# A nanobody on the helical face of a YCII-related protein

The surface this nanobody covered in the models, on a bacterial YCII-related domain-containing protein, was mostly helical. Small glycines and greasy side chains lay beside a scattering of polar groups. All the structures and outcomes here were computed rather than measured, so statements about binding are in silico predictions.

Target: MAKFVAIGHYCGDVLEKRAPYRDAHLAGLQAQKEQGILITIGPTKDLTLFVAIYEAASQKVVEALVTGDPYWQNGIWTDYEIKEWIQAIG

Starting nanobody: QVQLQESGGGLVEAGGSLRLSCLGSGLTSSLLVMGWFRQAPGKEREFVASILLIYGSTNYADSVKGRFTISRDNAKNTVYLQMSSLKPEDTAVYYCAGLLLSGDYVWGQGTQVTVSS

A model of the two together, with the target as the first chain:
Amino acid sequence: MAKFVAIGHYCGDVLEKRAPYRDAHLAGLQAQKEQGILITIGPTKDLTLFVAIYEAASQKVVEALVTGDPYWQNGIWTDYEIKEWIQAIG
Amino acid sequence: QVQLQESGGGLVEAGGSLRLSCLGSGLTSSLLVMGWFRQAPGKEREFVASILLIYGSTNYADSVKGRFTISRDNAKNTVYLQMSSLKPEDTAVYYCAGLLLSGDYVWGQGTQVTVSS
Repeated sequence: MAKFVAIGHYCGDVLEKRAPYRDAHLAGLQAQKEQGILITIGPTKDLTLFVAIYEAASQKVVEALVTGDPYWQNGIWTDYEIKEWIQAIG
Repeated sequence: QVQLQESGGGLVEAGGSLRLSCLGSGLTSSLLVMGWFRQAPGKEREFVASILLIYGSTNYADSVKGRFTISRDNAKNTVYLQMSSLKPEDTAVYYCAGLLLSGDYVWGQGTQVTVSS
């Protein structure tokens, strides 16, 4: 198991455009947290970026979760990067 | 341990339809993604379709988009591949595959699909 950071951008008009997908998105995030894979996730206050921390077996697992999310599937998230992350303090 | 068992393969005429099934058994709570790969004689195994079990979100290879549909029945730990408008180039052994939370893959033994012209 290793830790990963995922960072990406929201589309424009995110509050309006995400509305049909938000319940499914949040339910899936809750399931991932209960599985111990998702440590934390949230948007920046200006709603331009999402930031997430995962604990997973590989980047492949994290990428499957990000690209399978309703926000990615429906263009709410427009890009992402995933990097293995070293937790120095915490 | 997770085991995957395919069924539903066979011989079908071009333009026809076929439905493959993949039953998961054992420690199925460890499955993150289920899907299908195929391998034609003399070719490398290629991705066909997948479904992320948490969301039900699907992905398809370009060569099958609009013709194949992947779906699931979570209550039965079963994934289906509905194949329509079949072509001779779809002839292959079709493998059910699972991506585990561990990052490992599990594979079924394969089921032959043969599309005659």

Numbering runs sequentially along each chain, with no antibody scheme. At the outset, the nanobody's CDR2 set L52 against target L65 and G68, while S57 hydrogen-bonded to the G68 backbone. Its Y55 lay across target G28, G68, D69 and P70, hydrogen-bonding to Q32 and D69. L32 in CDR1 met target V61 and L65, and L99 in CDR3 met target K60.

Each mutant was compared with the parent, meaning the best design up to that point. Swaps always refer to the nanobody.

## CDR2 along the target helices

I54→T + Y55→I was expected to reduce affinity sharply. I54 had only brushed the target, but Y55 had supplied a broad ring and hydrogen bonds to target Q32 and D69. Isoleucine offers neither, which may explain why no reliable complex emerged, although the threonine could share the blame.

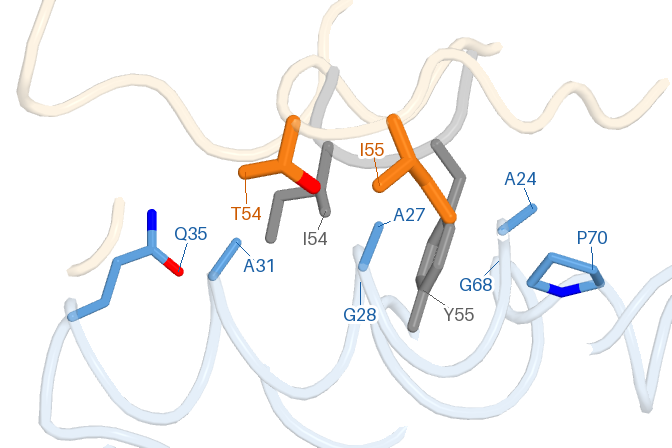
I54→T and Y55→I near target G28, G68 and P70, with old side chains in gray, new ones in orange and target residues in blue. Here and below, any dashes link polar atoms that lie close in one sampled model; the discussion ignores those that don't recur across predictions.

With M34→R + N59→K, predicted affinity rose. N59 had grazed target Q73, whereas the longer lysine reached target T67 and hydrogen-bonded to it. Position 34 in CDR1 made no consistent contact before or after. The lysine offered the visible explanation, but the swaps were not separated, and both entered the parent.

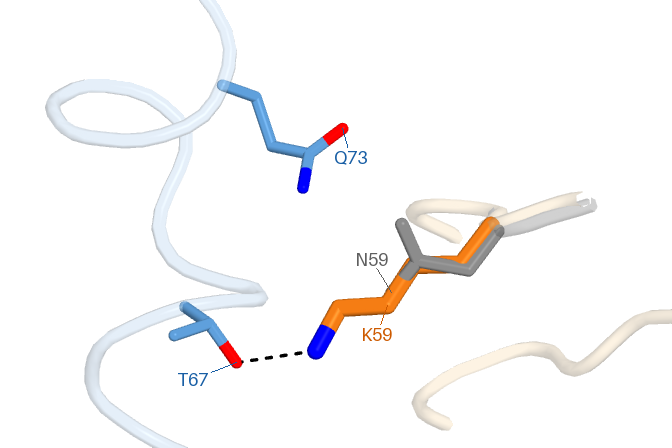
N59→K beside target T67 and Q73.

A large drop in affinity was expected for L52→N + I54→S. The parent's L52 had rested on target L65 and G68, and its I54 on G28. Small polar side chains are probably poor covers for these nonpolar spots, and the mutant could not be placed with confidence.

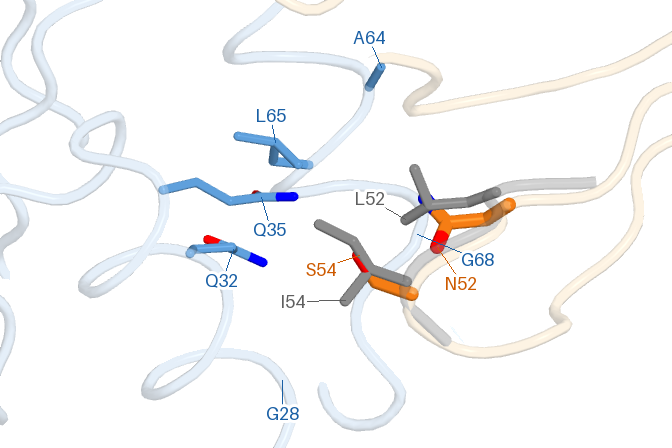
L52→N and I54→S among target G28, Q32, L65 and G68.

S57→G alone was expected to reduce affinity greatly. The serine had hydrogen-bonded to the backbone of target G68 and touched Q73, and without it no dependable binding arrangement appeared. Glycine removes the hydroxyl and loosens the loop, and either effect could have mattered.

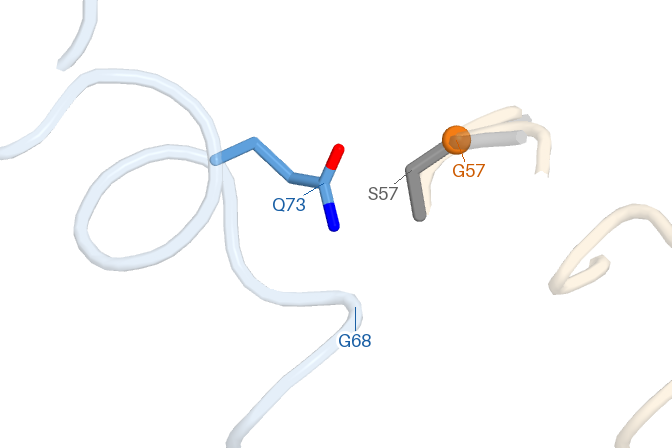
S57→G next to target G68 and Q73.

## The rim and center of the site

For T58→S + Y105→F, the expectation was reduced affinity. Position 58 skimmed target Q73 with either side chain. In CDR3, Y105 had leaned on target K60, but phenylalanine hardly reached it. Tyrosine's hydroxyl may have suited that charged neighbor better than a bare ring.

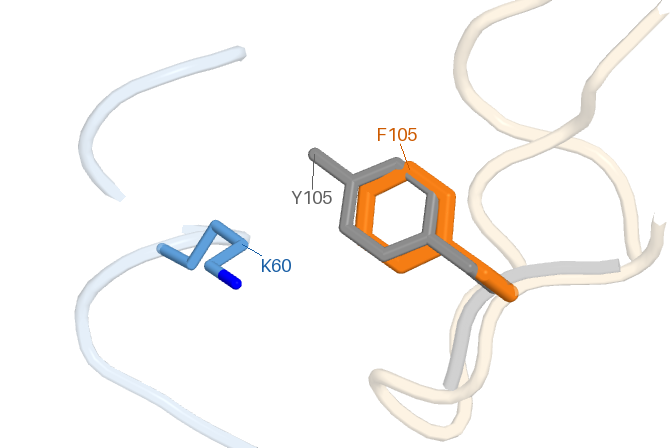
Y105→F beside target K60.

L52→I + L100→I brought a steep fall in predicted affinity and left no convincing complex. L100 had only glanced off target V61, while L52 had sat against L65 and G68. Isoleucine is as greasy as leucine but branches closer to the backbone, so shape was a plausible problem at either position.

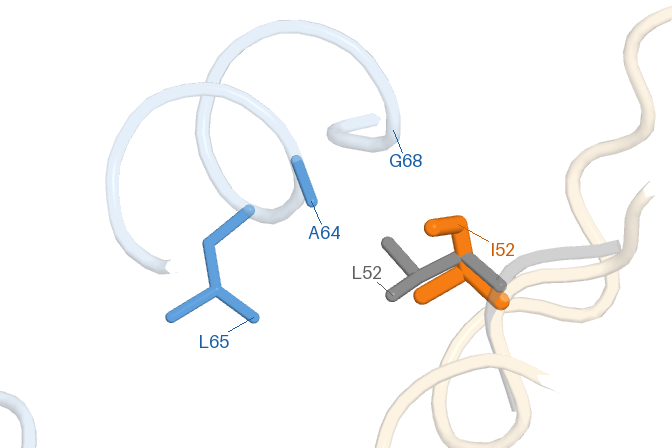
L52→I near target A64, L65 and G68.

Y55→W + S102→L was also expected to bind far more weakly, and its placement was uncertain. Tryptophan kept an aromatic ring but added bulk and lost the hydroxyl that could serve target Q32 and D69. S102 had been marginally in touch with target A57, and a leucine there may have added crowding.

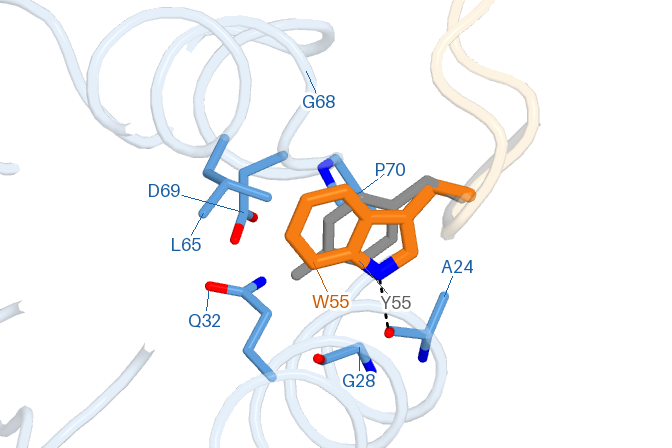
Y55→W amid target G28, Q32, G68, D69 and P70.

Modelled affinity fell heavily with I54→Q + G103→M. I54 had covered target G28, and G103 had passed lightly by target A57, S58 and V61. A polar group at the first site or a long side chain at the second could have disturbed the fit, but no trustworthy structure emerged to tell which.

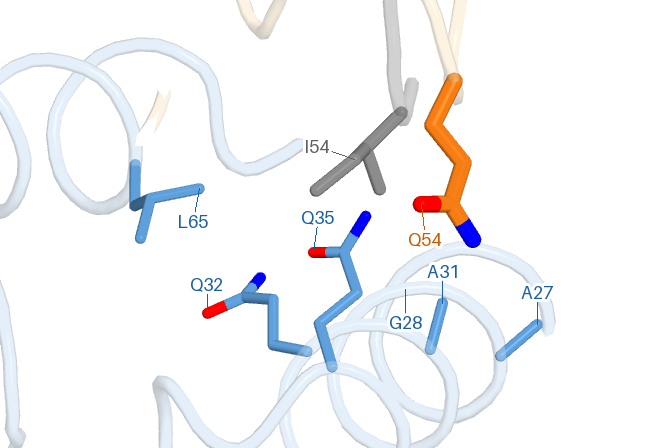
I54→Q laid onto the parent's pose, near target G28, Q32 and L65.

## Around target G68

S57→N + K59→H was expected to cut affinity severely. It altered the residues that had hydrogen-bonded to target G68 and T67, and no settled pose remained. Both replacements can form hydrogen bonds, but asparagine is larger than serine and histidine shorter than lysine, so their geometry may have been unsuitable.

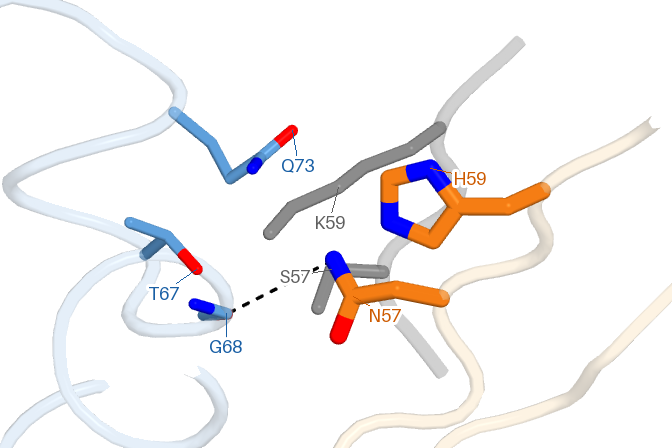
S57→N and K59→H beside target T67, G68 and Q73.

The prediction for L52→I + S57→Q was much lower affinity. Both original residues had touched target G68, and the mutant found no secure placement. Glutamine may have been too long for serine's close approach to the backbone, though L52→I had already appeared in another unfavorable pair.

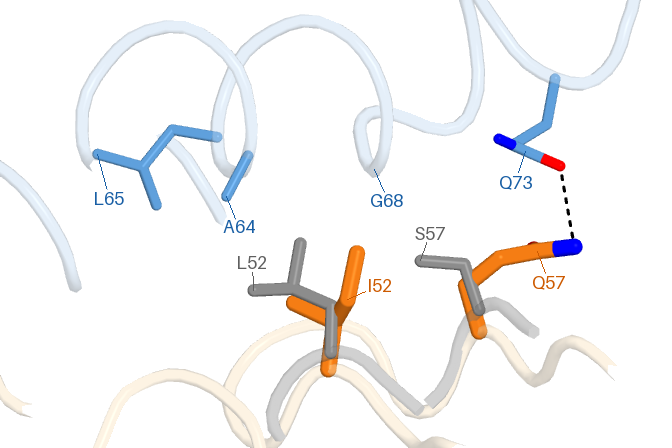
L52→I and S57→Q around target L65, G68 and Q73.

I54→L + Y55→S was expected to reduce affinity by a wide margin, again without a credible complex. Leucine preserved the nonpolar character next to target G28. Serine preserved a hydroxyl, but without the ring it probably could neither cover target G68 and P70 nor reach Q32 and D69.

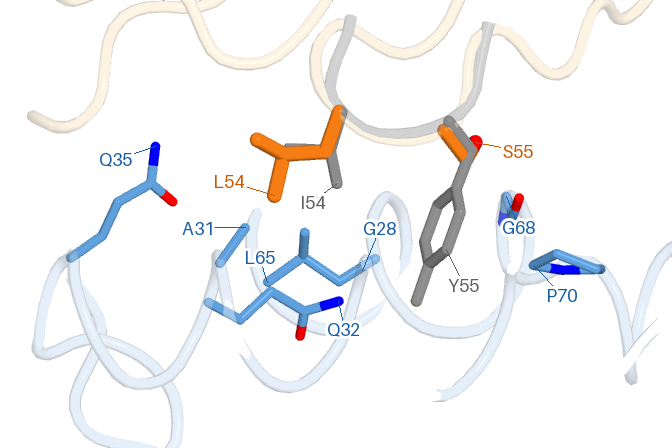
I54→L and Y55→S laid onto the parent's pose, near target G28, Q32, G68 and P70.

T58→S by itself left expected affinity essentially unchanged, and the parent stayed. Both residues made only faint contact with target Q73. This pointed to Y105→F as the likelier cause of the earlier loss in that pair.

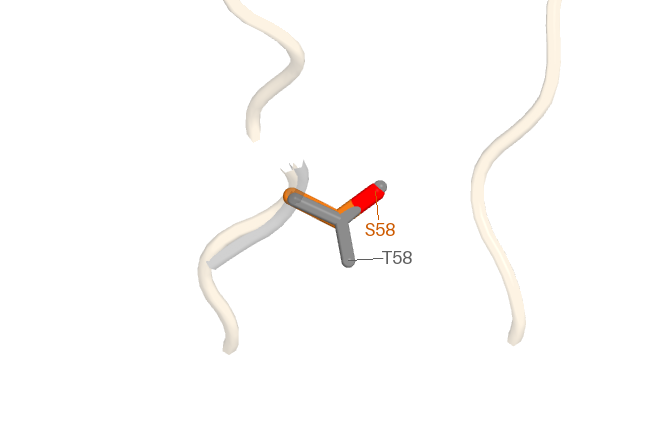
T58→S, with no target residue close enough to be drawn.

## Across target K60 to G68

S57→T + L99→F was expected to enhance affinity. Threonine retained a hydroxyl near the backbone, along with the hydrogen bond to target G68 and the contact with Q73. The larger phenylalanine extended from target K60 onto V61, plausibly burying more nonpolar surface. Meanwhile, L52 lost touch with target L65, and K59 with T67. Neither swap could be credited alone, and both were carried forward.

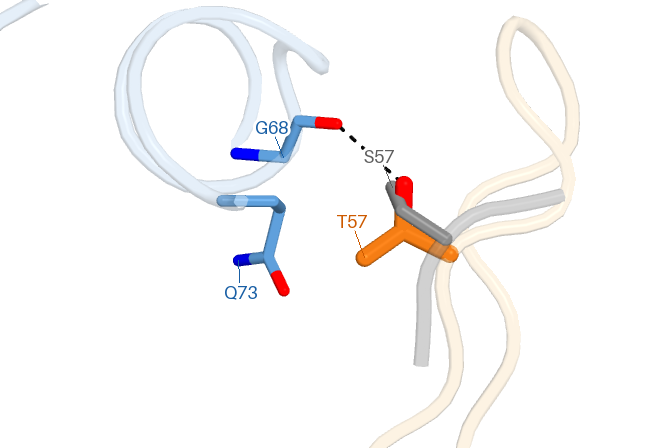
S57→T beside target G68 and Q73.

L52→M enhanced predicted affinity as a single swap. Where leucine now touched only target G68, methionine reached L65 as well, probably because its unbranched, flexible chain followed the surface better. Y55 gained contact with target A24 and H25, and F99 with A64, although L32 left target V61 and Y105 lost a hydrogen bond to K60. This mutant became the parent.

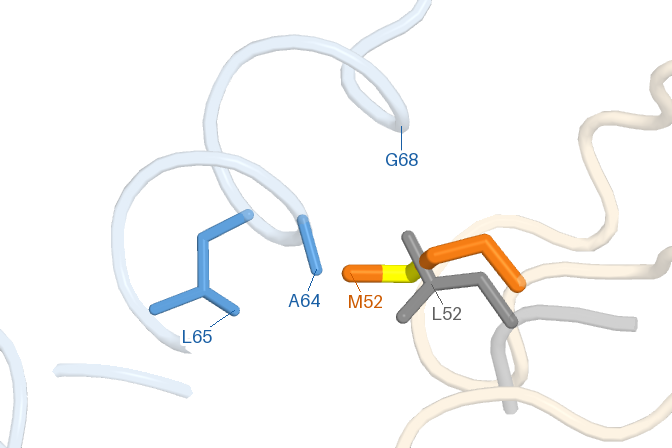
L52→M near target A64, L65 and G68.

Reduced affinity was expected from M52→L + K59→N, which restored two starting residues. Leucine again fell short of target L65, and asparagine lacked the hydrogen bond to T67 that K59 had regained in the parent. I54 also slipped from target Q32, and Y55 from A24 and H25. The return of the L32 contact with target V61 and the Y105 bond to K60 apparently did not compensate.

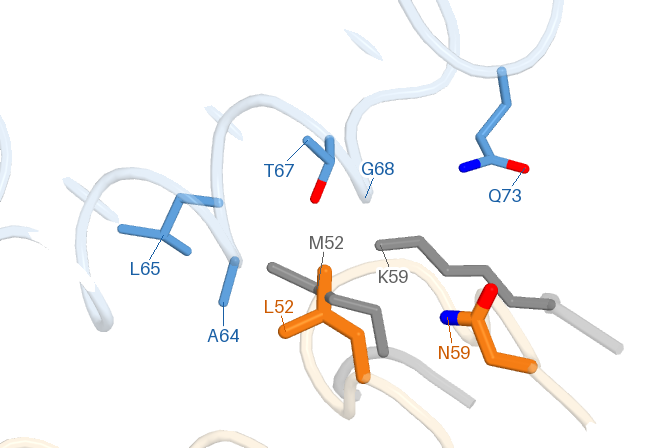
M52→L and K59→N near target L65, T67, G68 and Q73.

Y55→Q + F99→L was expected to reduce affinity drastically, and no pose could be trusted. It removed the ring spanning target A24, H25, G28 and G68 through P70, along with the ring over K60, V61 and A64. Leucine had served at position 99 in earlier parents, so the tyrosine was the likelier loss.

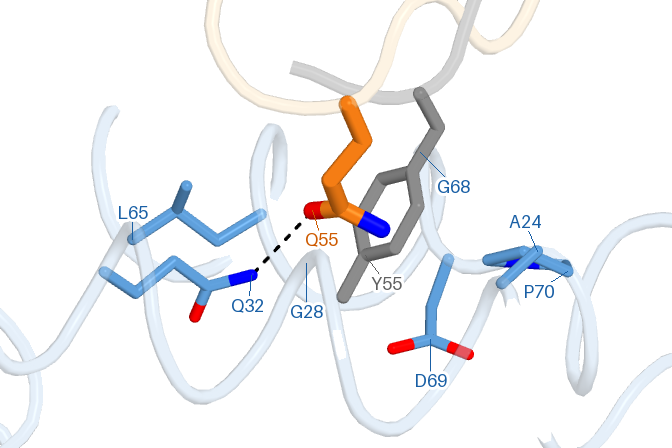
Y55→Q amid target A24, G28, Q32, G68, D69 and P70.

## What this surface wants

The best design carried M34→R + L52→M + S57→T + N59→K + L99→F. Its predicted affinity was far above that of the starting nanobody, with moderate confidence in the modelled interface.

Final nanobody: QVQLQESGGGLVEAGGSLRLSCLGSGLTSSLLVRGWFRQAPGKEREFVASIMLIYGTTKYADSVKGRFTISRDNAKNTVYLQMSSLKPEDTAVYYCAGFLLSGDYVWGQGTQVTVSS

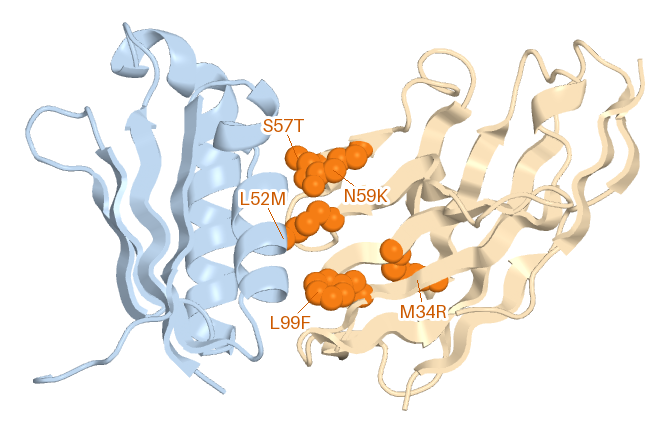
The final complex, with the target in pale blue, the nanobody in pale orange and side chains that differ from the start as orange spheres.

The predictions favored an interface carried by CDR2. Position 52 suited a flexible nonpolar chain over target L65 and G68, with methionine ahead of leucine. Position 57 suited serine or threonine, small hydroxyl residues able to bond to the G68 backbone. Tyrosine at 55 combined broad coverage with hydrogen bonds to target Q32 and D69, and isoleucine at 54 sat over G28. Every mutant altering either fared much worse, though always with a second swap present.

Around that core, the models favored lysine at 59 for target T67, phenylalanine at 99 for K60, V61 and A64, and keeping tyrosine at 105, all on evidence from paired swaps. L32 stayed against target L65 but was never varied, and position 58 accepted serine or threonine. The predictions argued most directly against glycine at 57 and, less cleanly, against amides there, asparagine or isoleucine at 52, and any replacement tried for Y55.